Q: The target is a bacterial DUF5615 domain-containing protein, with the sequence: MRIILDNCTPAPLRRHLVGHEVTLAAQRGWAALSNGDLIKVAESEFDLLITCDRNLRYQQNLTGRTIAILELGVQQWPDLKPLAPMVAQAVDTISPGQYLIILERE

The starting nanobody is: QVQLVESGGGSVQAGGSLRLSCAASGKTSLIYEVGWFRQAPGKEREGVAALRWSSGKTYYADSVKGRFTVSLDNAKNTVYLQMNSLKPEDTALYYCAAIALIRLYTGDDNDMDYWGQGTQVTVSA

Structure prediction before any mutation:
Amino acid sequence: MRIILDNCTPAPLRRHLVGHEVTLAAQRGWAALSNGDLIKVAESEFDLLITCDRNLRYQQNLTGRTIAILELGVQQWPDLKPLAPMVAQAVDTISPGQYLIILERE
Amino acid sequence: QVQLVESGGGSVQAGGSLRLSCAASGKTSLIYEVGWFRQAPGKEREGVAALRWSSGKTYYADSVKGRFTVSLDNAKNTVYLQMNSLKPEDTALYYCAAIALIRLYTGDDNDMDYWGQGTQVTVSA
């Protein structure tokens, strides 16, 4: 899949997404875009947005969009690293237009 | 990806006890929380008790505090609801339900990801 990581998503995650084309939002000059603007520019070029923004689902009308969204419950690499196998599994199973959430483990 | 099967329902007199079981199977490592719900005829489904899978932290509705206890047997992937001092008002169809660590967002954050089929509890006066 063509995957874009938003600016808050730790870049080391991409090393765990083997077999996918991973782009950082900063590499496209998109690091400062609002959630709505990021989705709008990404949806024609990318299959999946990975984000740490917990408010995206409340701020945007996602009905009818084909870009998939994976929301992460943690923002820091040390907290995300143990979840990387679960993230990879979610990426491999996510379908167009789905919104998946990976919760923070207590 | 997770299957839940309730058991242990039945009939009992007021003041009696029952223990419900919720056996989880499938990808049980993905379970974040298991909750018990009940629905009496003509009433809305209501939350009764819940348990966080990894921490063991528990939550209870005010109507059952001190009477009901939720617990987990990790070896059996089974959540129990011990119901003591039962009242006729506890008569309902009891469901277990689970929230997964990987959740499909459907526009409503209040729903559980997996549901059991339910087990009937009847408390006679």

A: All structures and outcomes here are computed predictions, and real binding may differ.

Q: With each chain numbered sequentially, what do the nanobody replacements S54Y and D109A do?

A: They are predicted to destabilize the complex. Ser54 in CDR2 only grazes the target's Arg105 and Glu106, and Asp109 in CDR3 has no steady partner. The variant cannot be placed reliably, and such sparse contacts do not explain why. The starting nanobody remains the working design.

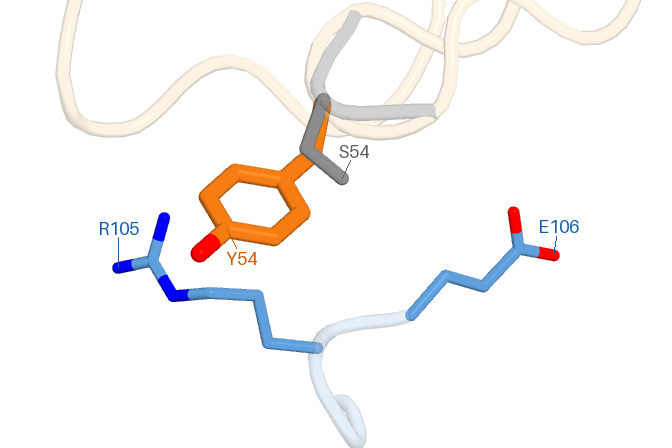
S54Y is overlaid on the earlier pose near target Arg105 and Glu106, with the old side chain gray, the new one orange and target residues blue. Only one of the repeated predictions is pictured each time, with dashes for its possible hydrogen bonds; a bond that most other predictions lack is treated as absent in the text.

Q: What about L30W with Y105F?

A: This pair comes out behind in the prediction, with an uncertain binding position. Leu30 in CDR1 brushes target Met86, while Tyr105 in CDR3 rests against target Arg57, Tyr99 and Ile101 and shares a backbone hydrogen bond with Tyr99. Phenylalanine lacks the hydroxyl and tryptophan adds bulk; either could be responsible.

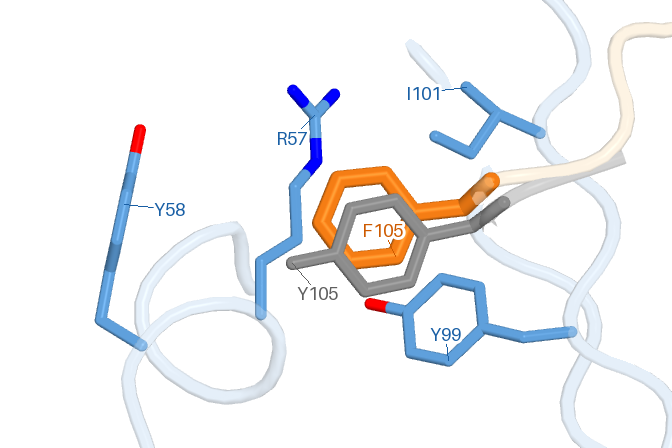
Y105F is shown with target Arg57, Tyr58, Tyr99 and Ile101.

Q: And L30M with Y32H, both in CDR1?

A: The modelled interface is about as good as before. Met30 grazes target Met86 as leucine does, and His32 takes over tyrosine's contact with target Leu103, so a smaller ring seems adequate there. Elsewhere, the nanobody's Ser55 loses its hydrogen bond to target Glu106. Neither replacement is kept.

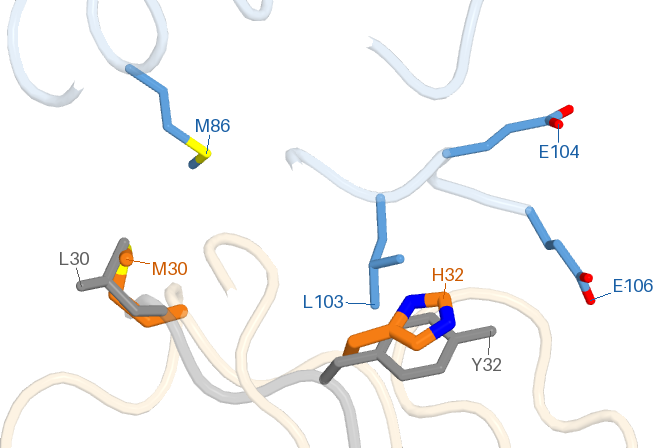
Y32H and L30M appear with target Met86, Leu103, Glu104 and Glu106.

Q: How do I102F and R103Y fare in CDR3?

A: They are expected to reduce affinity. The nanobody's Ile102 nestles against target Met86 and Leu100, while its Arg103 lies against target Leu103 and forms a backbone hydrogen bond with target Ile101. Two aromatic rings may be hard to fit along this stretch, though the variant's placement is too uncertain to show it.

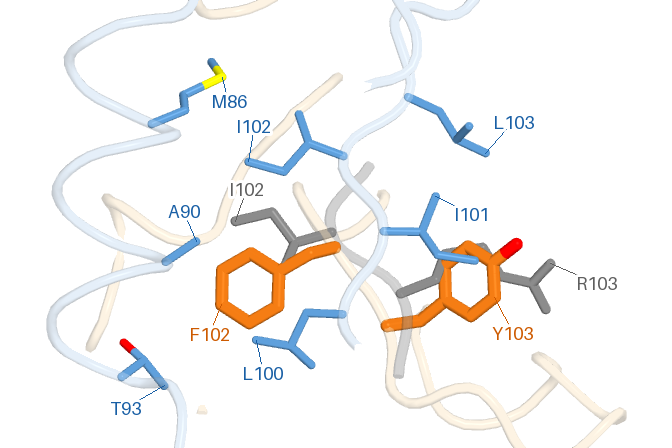
I102F and R103Y are drawn with target Met86, Ala90, Thr93 and Leu100 through Leu103.

Q: What happens with R103L and D109G?

A: The modelled interface deteriorates, and no dependable arrangement emerges. Leucine could in principle keep Arg103's backbone bond and nonpolar contact, but it is shorter, branched and uncharged. Glycine also removes a charge and may loosen CDR3 at position 109, so the cause stays open.

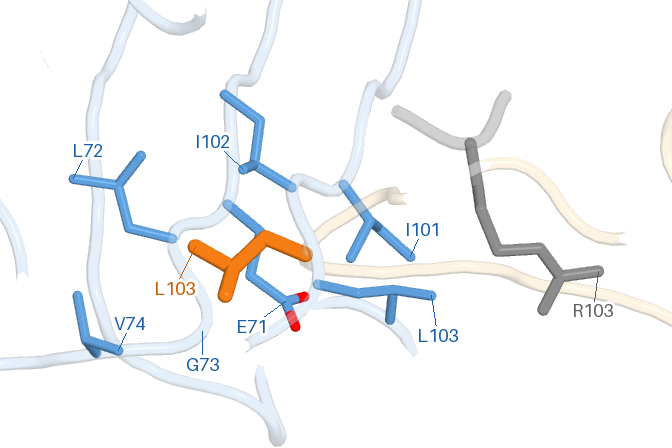
R103L is overlaid on the earlier pose among target Glu71 through Val74 and Ile101 through Leu103.

Q: What is the effect of S54D and K57R in CDR2?

A: This variant is predicted to stabilize the complex. Where Ser54 makes only glancing contact, Asp54 forms a salt bridge with target Arg105. Lys57 has no steady partner, but the nanobody's new Arg57 lies against target Glu106 and forms a salt bridge with it. Matching both charges at the end of the target chain plausibly explains the gain, although their shares are unknown. This becomes the working design.

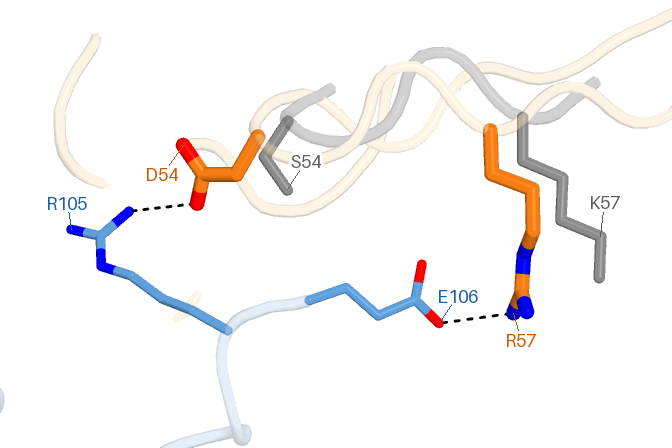
S54D and K57R are shown beside target Arg105 and Glu106.

Q: From there, what do L101V and R103S do?

A: They come out far behind in the prediction. The nanobody's Leu101 touches target Met86, Leu103 and Arg105, and its backbone hydrogen-bonds to Leu103. Both replacements shorten side chains where CDR3 pairs with a target strand, probably removing nonpolar contact that supports the pairing. The variant has no convincing position on the target.

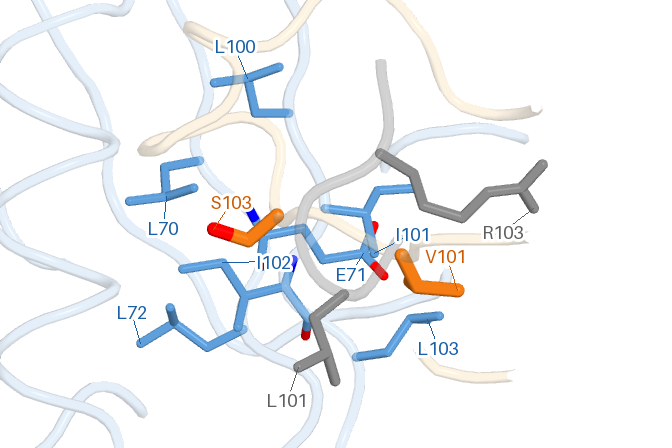
L101V and R103S are overlaid on the earlier pose with target Leu70 through Leu72 and Leu100 through Leu103.

Q: How about Y32R with R103T?

A: A large drop in affinity is expected. In the working design, Tyr32 and Arg103 both lean on target Leu103. Trading a ring for a charged chain and a long side chain for a short one may leave that leucine poorly covered, but the new contacts cannot be established.

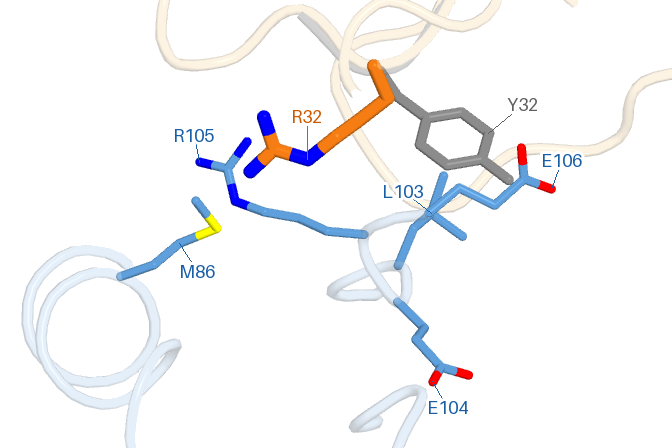
Y32R is overlaid on the earlier pose near target Met86 and Leu103 through Glu106.

Q: What follows from S29D in CDR1 and A100G in CDR3?

A: The modelled interface improves, and both enter the working design. The contacts do not show why: Asp29 keeps serine's backbone hydrogen bond to target Arg105, and Gly100 skims target Leu103 as alanine does. A negative charge in the vicinity of Arg105 might help, or glycine might let CDR3 settle more comfortably.

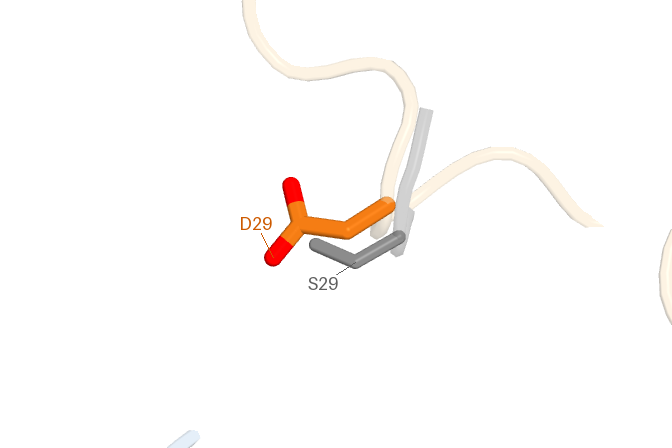
S29D is shown with no target residue close enough to be drawn.

Q: What about L30D with L101S?

A: They are predicted to destabilize the complex severely, leaving its arrangement unresolved. By now Leu30 sits firmly against target Met86, which the nanobody's Leu101 also contacts. Aspartate and serine are both small and polar, so the likely cost is the loss of hydrophobic cover over that methionine.

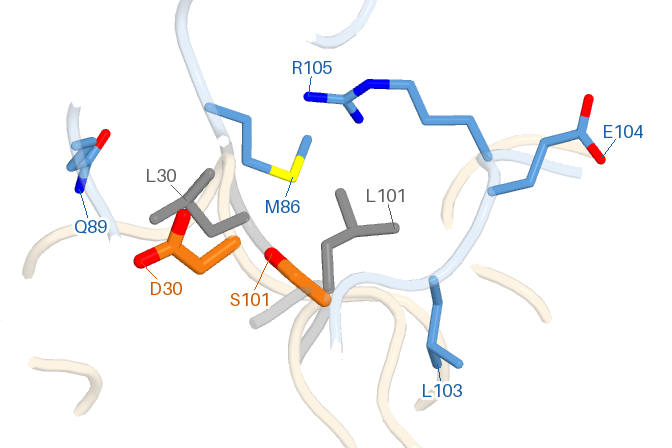
L101S and L30D are overlaid on the earlier pose with target Met86, Gln89 and Leu103 through Arg105.

Q: And L101Y with Y105T?

A: The modelled interface deteriorates sharply, with no reliable placement. These positions hold the two ends of the backbone pairing. Tyrosine may crowd the space Leu101 fills among target Met86, Leu103 and Arg105, while threonine offers much less surface to target Arg57, Tyr99 and Ile101.

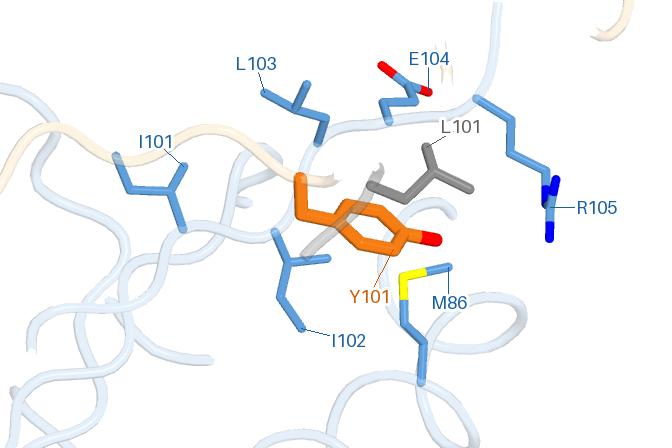
L101Y is overlaid on the earlier pose beside target Met86 and Ile101 through Arg105.

Q: How does L101I do alongside Y105G?

A: That combination falls far behind in the prediction, and its position is uncertain. Isoleucine keeps leucine's size and nonpolar character but branches closer to the backbone. Glycine removes the whole ring that lies against target Arg57, Tyr99 and Ile101. That is chemically the more drastic change, though this variant alone cannot separate the two.

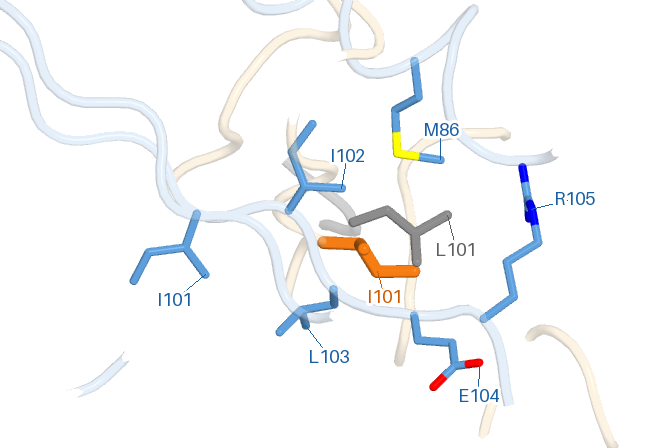
L101I is overlaid on the earlier pose next to target Met86 and Ile101 through Arg105.

Q: What do R52Q in CDR2 and Y105D give?

A: They are expected to reduce affinity greatly. Arg52 touches target Glu106 and forms a salt bridge that neutral glutamine cannot make. Aspartate at 105 might seem a match for target Arg57, but it cannot cover the neighbouring Tyr99 and Ile101 as a ring does. No credible arrangement is found, so these explanations are tentative.

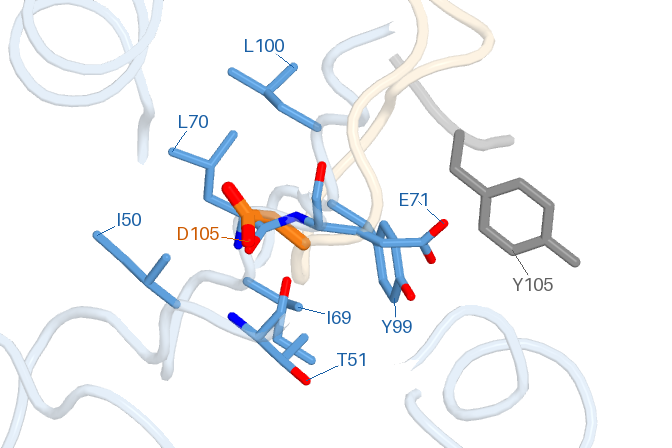
Y105D is overlaid on the earlier pose with target Ile50, Thr51, Ile69 through Glu71, Tyr99 and Leu100.

Q: What happens when L101I is paired with I102L?

A: The variant comes out behind in the prediction. The nanobody's Ile101 keeps leucine's contacts with target Met86, Leu103 and Arg105, including the backbone bond. At position 102, the working design's isoleucine touches target Met86, Gln89, Ala90 and Leu100; leucine gives up the first two and gains target Ile102. That shift may be the cost, suggesting that shape matters even among nonpolar residues. The preserved contacts at 101 also point to Y105G as the main trouble in the earlier L101I variant.

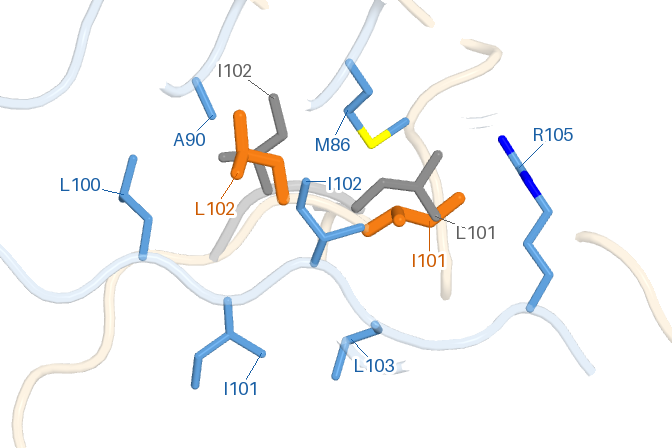
L101I and I102L are drawn with target Met86, Ala90, Leu100 through Leu103 and Arg105.

Q: And D54G with L104Y?

A: These are predicted to destabilize the complex. Gly54 loses aspartate's salt bridge to target Arg105 and merely brushes Glu106. In CDR3, Tyr104 contacts target Gln98 and Leu100 just as leucine does. The missing charge pair is the more visible explanation, though the larger ring may contribute.

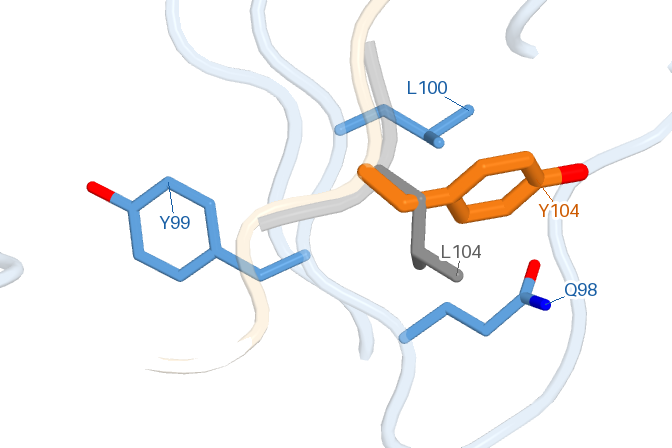
L104Y is shown with target Gln98, Tyr99 and Leu100.

Q: What is the result of R52I with D109I?

A: They are expected to enhance affinity, and this becomes the working design. Ile52 still rests against target Glu106 but cannot form arginine's salt bridge. Asp109, which at this stage has a salt bridge with target Arg57 and contacts and hydrogen-bonds to Tyr58, becomes an isoleucine that only grazes target Arg57 and Ile101. The nanobody's Ile102 also loses contact with target Leu100. These losses do not explain a gain. Possibly the nanobody's Arg57 already satisfies Glu106, making Arg52's charge dispensable.

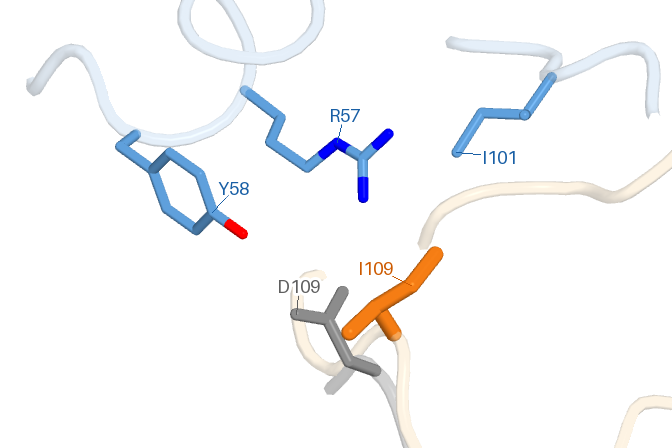
D109I appears with target Arg57, Tyr58 and Ile101.

Q: How do I99T and G100R in CDR3 fare?

A: The modelled interface deteriorates badly, and the variant cannot be placed with certainty. Ile99 and Gly100 touch target Leu103 only lightly, so lost contacts explain little. Arginine may need more room than position 100 offers, or the more polar threonine may unsettle the loop just before the strand pairing.

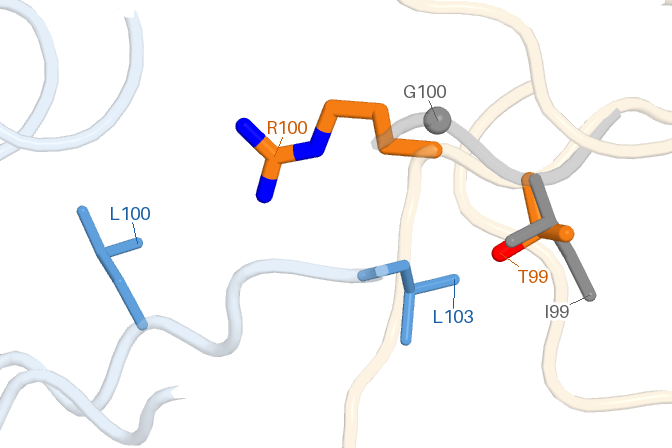
I99T and G100R are overlaid on the earlier pose near target Leu100 and Leu103.

Q: Which design is best overall?

A: The one carrying S29D, R52I, S54D, K57R, A100G and D109I. It comes out far ahead of the start, with a confidently predicted interface, and its sequence is: QVQLVESGGGSVQAGGSLRLSCAASGKTDLIYEVGWFRQAPGKEREGVAALIWDSGRTYYADSVKGRFTVSLDNAKNTVYLQMNSLKPEDTALYYCAAIGLIRLYTGDINDMDYWGQGTQVTVSA

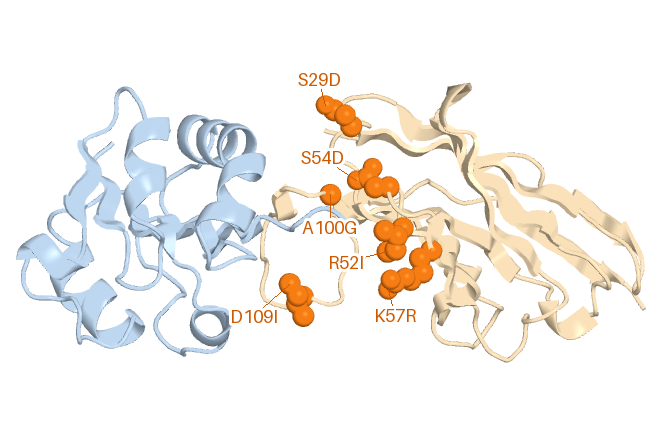
The final complex shows the target in pale blue and the nanobody in pale orange, with side chains that differ from the start as orange spheres.

Q: What does this target want from a binder?

A: The predictions favor a CDR3 that runs along the target's last strand, with Leu101, Arg103 and Tyr105 forming backbone hydrogen bonds to target Leu103, Ile101 and Tyr99, respectively. They favor medium-sized nonpolar side chains in the nanobody's Leu101, Ile102 and Leu104, which together cover target Met86, Leu100 and Leu103. The long Arg103 and a ring at 32 flank target Leu103, while Tyr105 spreads across target Arg57, Tyr99 and Ile101.

In CDR2, they favor complementary charges: Asp54 for target Arg105, and Arg57 for target Glu106, with Ser55 adding hydrogen bonds and Ile52 contact at that glutamate. Asp29 in CDR1 reaches target Arg105 through a backbone hydrogen bond.

The changes to avoid are shrinking or polarizing the CDR3 contact residues, adding bulk at 100 through 102, and removing the charge at 54. Every variant that replaces Leu101, Arg103 or Tyr105 falls behind in the prediction, but replacements always come in pairs, so each position's preference remains an inference.